# Antibody variants against the cell division protein ZapA

The starting design is an antibody Fv set against ZapA, a cell division protein from Gammaproteobacteria. All structures and binding outcomes described here come from computation, not experiment.

Target sequence: MEKSKVDINILGQDVSVMCTDDEKRILLKSRDRIVAEAEKVKEQTKNVGHDYFLVLVLLNIAGSDIKNQIKLDELSSVEKSLDIINEKIEEALK

Starting design: VH: QVKLVESGGGVVQPGRSLRLSCEASGFTLDDDAMHWVRQAPGKGLEWVAVIYFVTDLKYYADSVKGRFTISRDNSKNTVFMQMDSLRAEDTAVYYCHRKILIDGRWFSYWGQGTLVTVSS VL: DIQMTQSPSTLSASVGDRVTITCRASQSISKSLAWYQQKAGKAPKLLIYKASSLQSGVPSRFSGSGSETDFTLTISSLQPDDVATYYCQQSMLAPYTFGQGTKVEIK

Backbone model:
């Protein structure tokens, strides 16, 4: 797939990225996610500098990613438990 | 070329509803956002609402929250604003407005505006 | 919400004068500030984006400066064609608020 230049604005910042069509879709959804996260913290940021505001947005996104990773690890643990149960059933039938 | 045409304005009594349309040409409703901006007679510009096309993310000015709904129909290349429980204060020319970033430059496109008059 | 306060509300100057309009944000918006010109009966027109970048086709007598909370639009030599109302707008956080406007007139 060929890459092309995509220009977007995120929280008032202009960004240019070379993207395939698939990467562009992810980039635009990421932009909308960042806008939504910024709107969640805007009341907390009335009296802070722009850099601190951006750090709060980053923390929200990173925290969400960590929560998602924990859920993925839990699902993997369930899969392993089912494998063990299946092995015990097979042994009992011997 | 980009063109925006608003329609659906008129004279209505308080408490009634209107639906505004903004028909776009020269681009598709898939990448950026569309805004509604209004201007009461003799007054300044007031931002009203936005829809971000990729995720349908929407925001509204406090003065219209709960009464106005922005939406779109991609098959008609049109953005709508449903205005319910209209008040005298909603009397204004309503513009649809698009800002787009191309090659590091911003471009701004406005429709001609459609007049909404709310009076008894 | 981010309030945008313009000053002055009305400005009267002679042709050739240097005109300065200010816009103040209630919190930092970095350089996410645009200036619009609106002539009577017309839709607004973008003059300046990103606080200081001049839009294509806008005369070079217009300039913008500022960052964070304090922004300025300058007309280096006022012309009759510049009679209009000028608005700033922030584009960082919704609601994407405008200033109240500055009406520029010729004496």
């Amino acid at each position: 797939m060929e890459k092309s230049k995509v220009d977007i604005n995120i929280l008032g910042q202009d960004v240019s990225v070379m993207c395939t069509d698939d990467e562009k879709r992810i980039l635009l959804k990421s932009r909308d996610r960042i806008v939504a996260e910024a709107e969640k913290v805007k009341e907390q940021t009335k009296n802070v500098g722009h850099d601190y505001f951006l750090v709060l947005v980053l923390l929200n996104i990173a925290g969400s990613d960590i929560k998602n990773q924990i859920k993925l690890d839990e699902l993997s643990s369930v899969e392993k438990s089912l494998d063990i149960i299946n092995e015990k059933i097979e042994e009992a039938l011997k | 070329q980009v063109k925006l045409v608003e329609s659906g304005g008129g004279v209505v009594q308080p408490g009634r509803s209107l639906r505004l349309s903004c028909e776009a040409s020269g681009f598709t409703l898939d990448d950026d956002a569309m805004h509604w901006v209004r201007q009461a007679p003799g007054k300044g510009l007031e931002w009203v609402a936005v829809i971000y096309f990729v995720t349908d993310l929407k925001y509204y000015a406090d003065s219209v929250k709960g009464r106005f709904t922005i939406s779109r129909d991609n098959s008609k290349n049109t953005v709508f604003m449903q205005m319910d429980s209209l008040r005298a204060e909603d009397t204004a020319v309503y513009y649809c407005h698009r800002k787009i970033l191309i090659d590091g430059r911003w471009f701004s496109y406005w429709g001609q505006g459609t007049l909404v008059t709310v009076s008894s | 919400d981010i309030q945008m306060t313009q000053s002055p509300s009305t400005l009267s100057a002679s042709v050739g004068d240097r005109v300065t309009i200010t816009c103040r944000a209630s919190q930092s918006i970095s350089k996410s500030l645009a200036w619009y010109q609106q002539k009577a009966g017309k839709a607004p027109k973008l003059l300046i984006y990103k606080a200081s970048s001049l839009q294509s086709g806008v005369p070079s007598r217009f300039s913008g400066s500022g960052s964070e909370t304090d922004f300025t639009l300058t007309i280096s030599s006022l012309q009759p064609d510049d009679v209009a109302t000028y608005y700033c707008q922030q584009s960082m956080l919704a609601p994407y608020t405008f200033g109240q406007g500055t009406k520029v007139e010729i004496k």

Binder residues carry the prefix H: (heavy chain) or L: (light chain), and unprefixed residues belong to ZapA. Numbering runs sequentially along each chain and follows no antibody scheme.

CDR-H1 and CDR-H2 lie along a target helix, touching it from Leu28 to Glu39. CDR-H3 meets the strand residues Asp7, Ile8, Asn9 and Asp14. The light chain covers the loop at Leu11 and Gly12 and reaches Lys42, His50 and Phe53. Each variant is compared with the reference, meaning the best design up to that point, which is initially the starting design.

## H:D103E and L:S28Q

These swaps in CDR-H3 and CDR-L1 leave predicted affinity about the same. H:Glu103 keeps the backbone hydrogen bond to Asp7 and avoids the close approach of negative charges seen with aspartate. L:Gln28 lies against Gly49 and bonds to the backbone of His50, a residue the serine only grazed. These apparent gains yield no net benefit, and neither swap is kept.

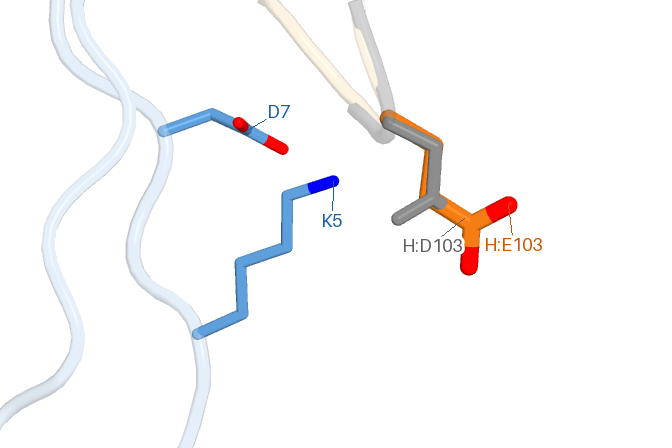
H:D103E near Lys5 and Asp7, with the old side chain in gray, the new one in orange and target residues in blue. Here and below, any dashes link polar atoms that lie close in one sampled model; a bond that most other predictions lack is treated as absent in the text.

## H:L101F

Predicted affinity is essentially unchanged by phenylalanine at this CDR-H3 position. The ring keeps the leucine's contacts with Asp7, Ile8 and Asp14 and adds Asn9. However, hydrogen bonds from H:Trp106 to Asp14 and from L:Ser32 to Gly12 disappear, possibly offsetting the extra packing. Leucine stays.

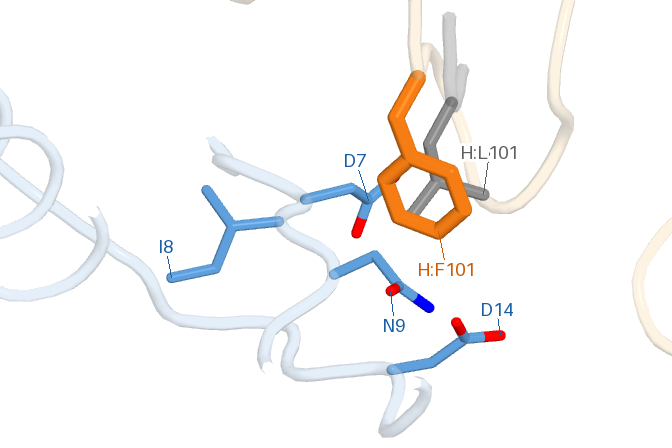
H:L101F beside Asp7, Ile8, Asn9 and Asp14.

## L:S32L

With leucine at this CDR-L1 position, predicted affinity is lower. The serine rests against Gly12 and hydrogen-bonds to its backbone. Leucine still touches Gly12 but has no hydroxyl to offer, and the nearby bond from L:Ser30 to Gln13 also goes. A small polar residue probably fits this exposed backbone better than a bulky hydrophobic one, and serine is retained.

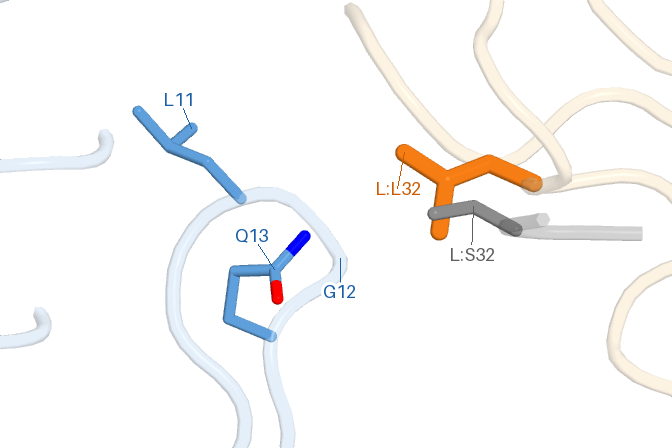
L:S32L next to Leu11, Gly12 and Gln13.

## H:Y52R

Arginine in place of this CDR-H2 tyrosine gives higher predicted affinity. The tyrosine lay against Val35, whereas the arginine lies along Asp32 and forms a salt bridge with it. H:Asp31 also switches its salt bridge from Lys24 to Arg31, and H:Leu57 leaves Val35. A direct polar contact with Asp32 plausibly outweighs both the lost hydrophobic packing and the arginine's proximity to the positive Arg31. This variant becomes the reference.

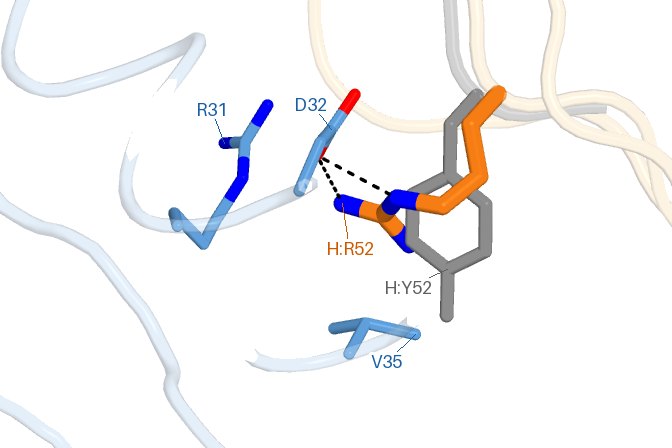
H:Y52R with Arg31, Asp32 and Val35.

## H:D103G

Removing this CDR-H3 side chain makes little difference to predicted affinity. Glycine preserves the backbone hydrogen bond to Asp7 and removes the neighbouring negative charge, while L:Met92 loses touch with Leu11. The position appears to work mainly through its backbone. The reference keeps aspartate.

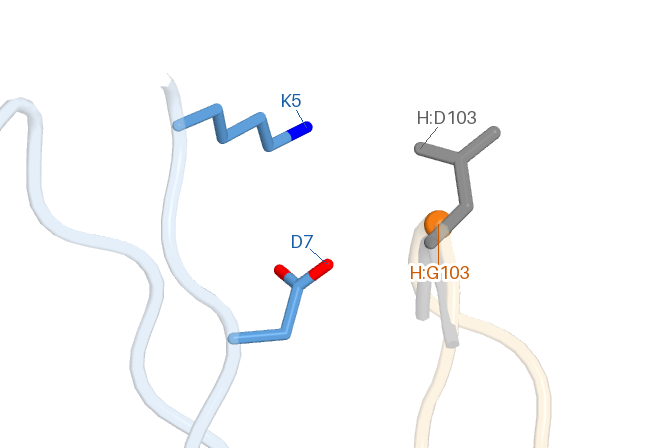
H:D103G near Lys5 and Asp7.

## H:T55K and H:I102A

Predicted affinity is far lower when these CDR-H2 and CDR-H3 swaps are combined. H:Lys55 still touches Asp32, but a backbone hydrogen bond replaces the threonine's bond, and no salt bridge forms. H:Arg52 stops packing against Asp32, and H:Asp31 loses its bridge to Arg31. H:Ala102, like the isoleucine, only brushes Asp7.

A long positive side chain may be hard to fit beside H:Arg52 on a helix that already carries Lys29 and Arg31. The alanine could also unsettle CDR-H3, so the loss cannot be assigned to one swap. Both are discarded.

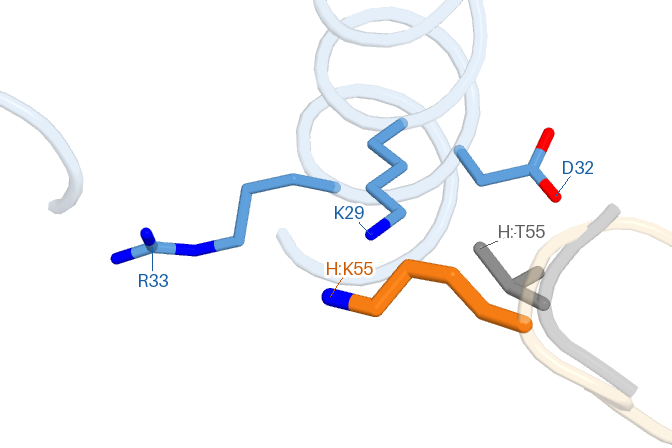
H:T55K near Lys29, Asp32 and Arg33.

## H:V54Q and H:L57G

This pair of CDR-H2 swaps leaves predicted affinity roughly level. H:Gln54 keeps the valine's contacts with Leu28 and Lys29, extends to Asp32, and makes backbone hydrogen bonds with Lys29 and Asp32. H:Gly57 gives up the leucine's contact with Asp32, and H:Thr55 loses its hydrogen bond there, while H:Arg52 and H:Tyr59 pick up Val35. The loop seems to redistribute its contacts without net gain, and the reference stands.

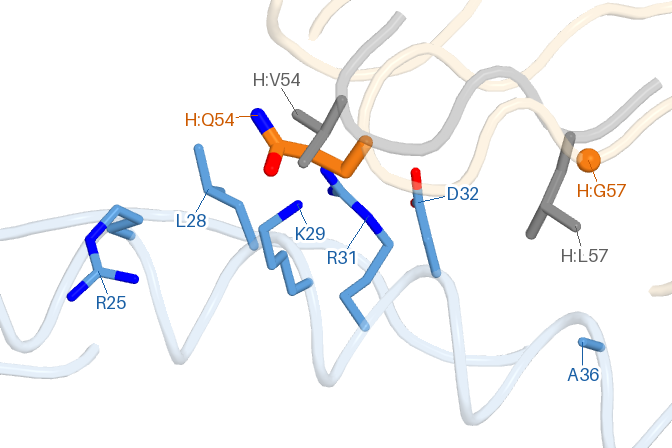
H:V54Q and H:L57G with Arg25, Leu28, Lys29, Arg31, Asp32 and Ala36.

## L:M92L

Replacing this CDR-L3 methionine with leucine results in higher predicted affinity. In the reference, methionine touches only Leu11, whereas leucine also meets His50 and Phe53. L:Gln27 gains a hydrogen bond to Thr45 and contact with Lys46, and L:Leu93 reaches Glu39, although L:Ser30 loses its bond to Gln13. The branched, less flexible side chain may seat better in this largely hydrophobic patch. The swap is carried forward.

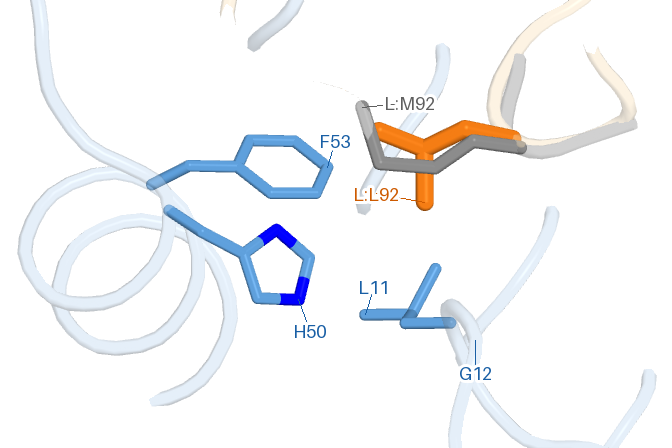
L:M92L among Leu11, Gly12, His50 and Phe53.

## L:Q27W

Tryptophan at this CDR-L1 position yields lower predicted affinity. It trades the glutamine's hydrogen bond to Thr45 for broad contact with Lys42, Thr45, Lys46, Asn47 and Phe53. L:Ile2 also reaches Lys42, and L:Ser28 forms a backbone bond with Asn47.

In exchange, L:Ala94 loses its backbone bond to Lys42, L:Leu92 leaves Phe53, and H:Tyr59 leaves Glu39. The large ring may be accommodated at some cost to the neighbouring CDR-L3. The reference is unchanged.

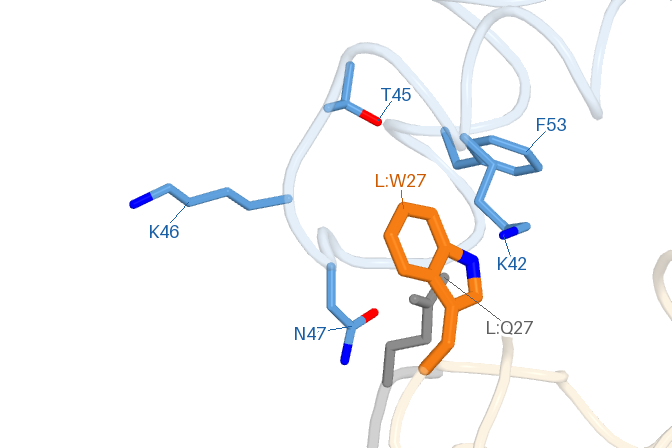
L:Q27W against Lys42, Thr45, Lys46, Asn47 and Phe53.

## H:R52Y and H:W106L

Restoring the CDR-H2 tyrosine while placing leucine in CDR-H3 gives lower predicted affinity. H:Tyr52 touches Asp32 and Val35 but cannot form the salt bridge. H:Leu106 makes no consistent contact, whereas the tryptophan lay against Asn9 and hydrogen-bonded to Asp14. The result agrees with the earlier preference for arginine over tyrosine, though either swap could contribute. Neither is adopted.

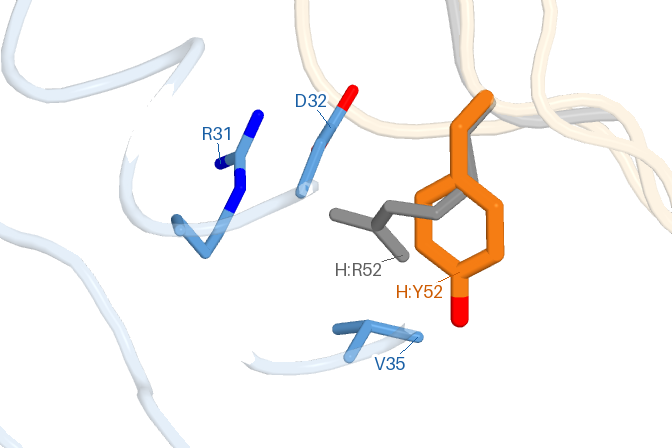
H:R52Y with Arg31, Asp32 and Val35.

## L:Q27W and L:P95G

Predicted affinity is higher when the CDR-L1 tryptophan is paired with glycine in CDR-L3. L:Trp27 again spreads across Lys42, Thr45, Lys46, Asn47 and Phe53, with the same additions from L:Ile2 and L:Ser28. L:Gly95 only skims Glu39, much as the proline skimmed Lys42. L:Ala94 still loses its bond to Lys42, and L:Leu92 leaves both His50 and Phe53, but H:Tyr59 now stays on Glu39.

Since L:Q27W alone lowers predicted affinity against the same reference, the glycine makes the difference when tryptophan is present. The contacts do little to explain this. Replacing a rigid proline may let CDR-L3 adjust to the ring, but L:P95G is not tested alone. The double variant becomes the reference.

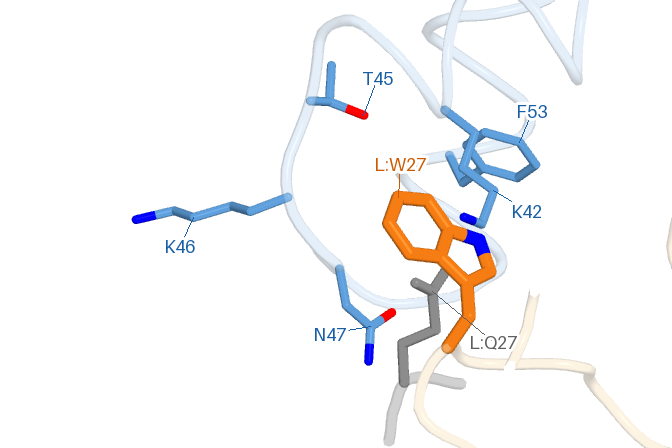
L:Q27W beside Lys42, Thr45, Lys46, Asn47 and Phe53.

## L:S28N

Asparagine at this CDR-L1 position has little effect on predicted affinity. It keeps the backbone bond to Asn47 and the contact with His50, but drops the serine's additional bond to Asn47 and its contact with Gly49. The backbone interaction may be the more important one. Serine remains.

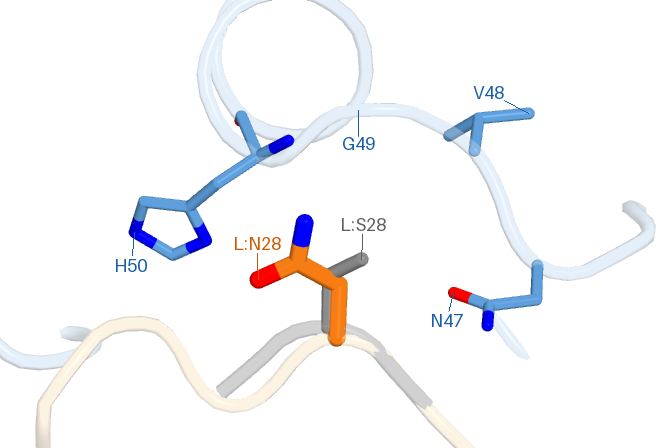
L:S28N near Asn47, Val48, Gly49 and His50.

## H:W106I

Predicted affinity holds steady with isoleucine at this CDR-H3 position. In the current reference the tryptophan touches only Asn9, and isoleucine has no lasting contact with the target. The ring therefore seems dispensable here, which hints that H:R52Y drove the decline seen with H:W106L, although that variant had a different background. Tryptophan stays.

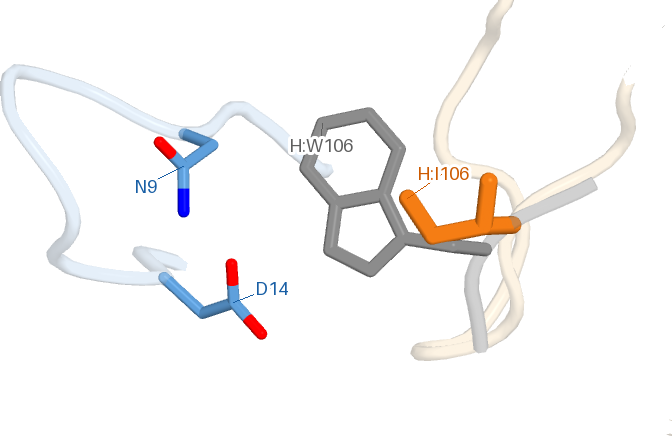
H:W106I near Asn9 and Asp14.

## H:D31E and H:R52S

Together, these CDR-H1 and CDR-H2 swaps give about the same predicted affinity. H:Glu31 keeps contact with Leu28, moves its salt bridge from Arg31 to Lys24, and makes a backbone bond with Arg31. H:Ser52 replaces the salt bridge to Asp32 with a hydrogen bond and puts no positive charge near Arg31. A polar partner for Asp32 may thus matter more than arginine specifically, though the glutamate could be compensating. The pair is not kept.

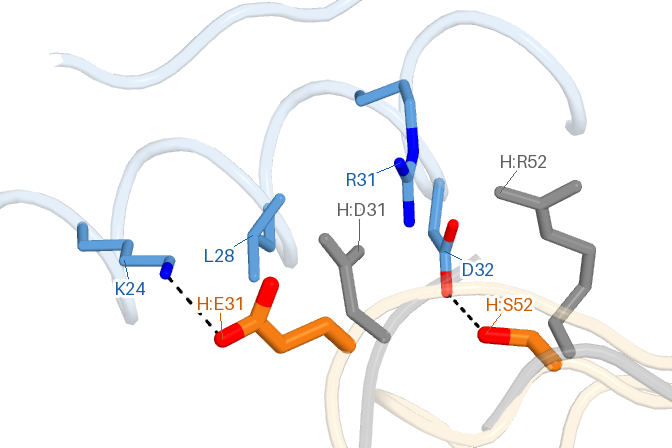
H:D31E and H:R52S with Lys24, Leu28, Arg31 and Asp32.

## H:D31W and L:W27T

The variant combining these CDR-H1 and CDR-L1 swaps has lower predicted affinity. H:Trp31 still touches Leu28 but cannot form the salt bridge to Arg31. L:Thr27 contacts and hydrogen-bonds to Lys42, giving up the rest of the surface that tryptophan covered. L:Ser28 shifts its backbone bond from Asn47 to Lys42, and L:Ile2 loses Lys42. The missing charge pair and the smaller footprint are both plausible causes, and both swaps are dropped.

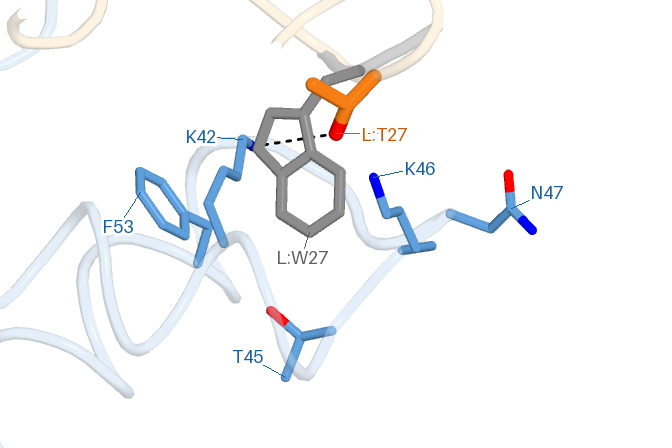
L:W27T near Lys42, Thr45, Lys46, Asn47 and Phe53.

## H:V54I

Isoleucine in place of this CDR-H2 valine leaves predicted affinity much as it was. Both branched side chains rest against Leu28 and Lys29, and the added carbon finds no new partner. Valine is retained.

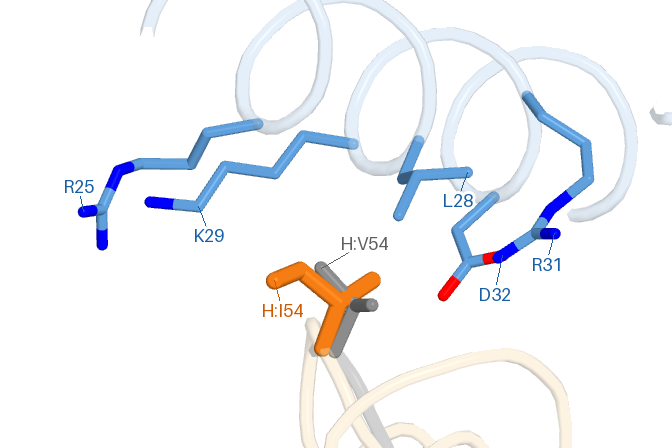
H:V54I with Arg25, Leu28, Lys29, Arg31 and Asp32.

## H:D103Y

Tyrosine at this CDR-H3 position produces no clear change in predicted affinity. It loses the salt bridge that aspartate now makes with Lys5, but also removes the negative charge beside Asp7. The backbone bond to Asp7 persists, as it does with glutamate and glycine, again suggesting that the side chain matters little. The reference keeps aspartate.

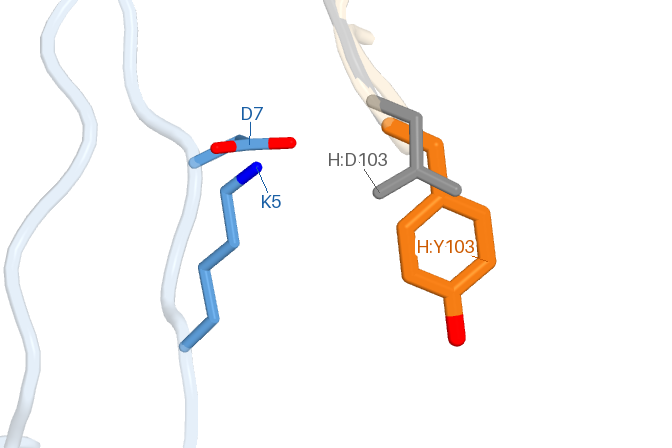
H:D103Y near Lys5 and Asp7.

## The final design

The best design overall carries H:Y52R, L:M92L, L:Q27W and L:P95G. Its predicted affinity is far higher than that of the starting design, and its interface is modelled with confidence.

Final design: VH: QVKLVESGGGVVQPGRSLRLSCEASGFTLDDDAMHWVRQAPGKGLEWVAVIRFVTDLKYYADSVKGRFTISRDNSKNTVFMQMDSLRAEDTAVYYCHRKILIDGRWFSYWGQGTLVTVSS VL: DIQMTQSPSTLSASVGDRVTITCRASWSISKSLAWYQQKAGKAPKLLIYKASSLQSGVPSRFSGSGSETDFTLTISSLQPDDVATYYCQQSLLAGYTFGQGTKVEIK

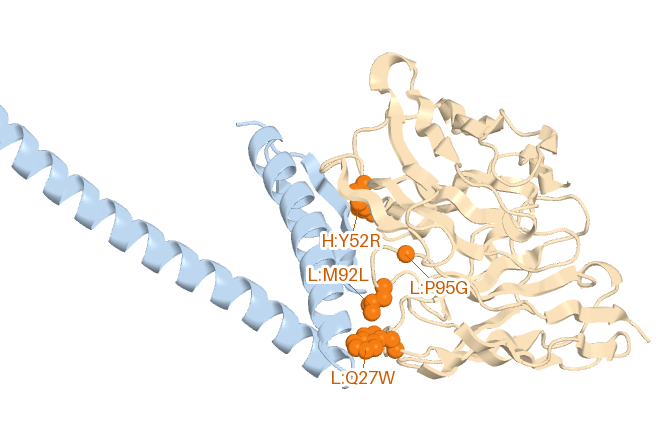
The whole final complex, with ZapA in pale blue, the binder in pale orange and the side chains that differ from the start as orange spheres.

## What ZapA wants from a binder

Along the helix, the predictions favor a polar partner for Asp32 at H:52. Arginine outperforms tyrosine, and serine holds level when paired with H:Glu31. An acidic residue at H:31 pairs with Arg31 or Lys24, while valine or isoleucine at H:54 covers Leu28 and Lys29. At the strand, H:101 accepts leucine or phenylalanine, H:103 supplies a backbone bond to Asp7 with varied side chains, and H:106 tolerates isoleucine.

On the light chain, the predictions favor leucine at L:92 against Leu11, and tryptophan at L:27 across Lys42 to Asn47 and Phe53, provided glycine replaces proline at L:95. They argue against that tryptophan with the proline in place, and against leucine at L:32 beside Gly12. They also disfavor the pairs H:R52Y with H:W106L, H:D31W with L:W27T and, most strongly, H:T55K with H:I102A. Added contact alone does not reliably raise predicted affinity, so a larger side chain is best judged together with what its neighbours give up.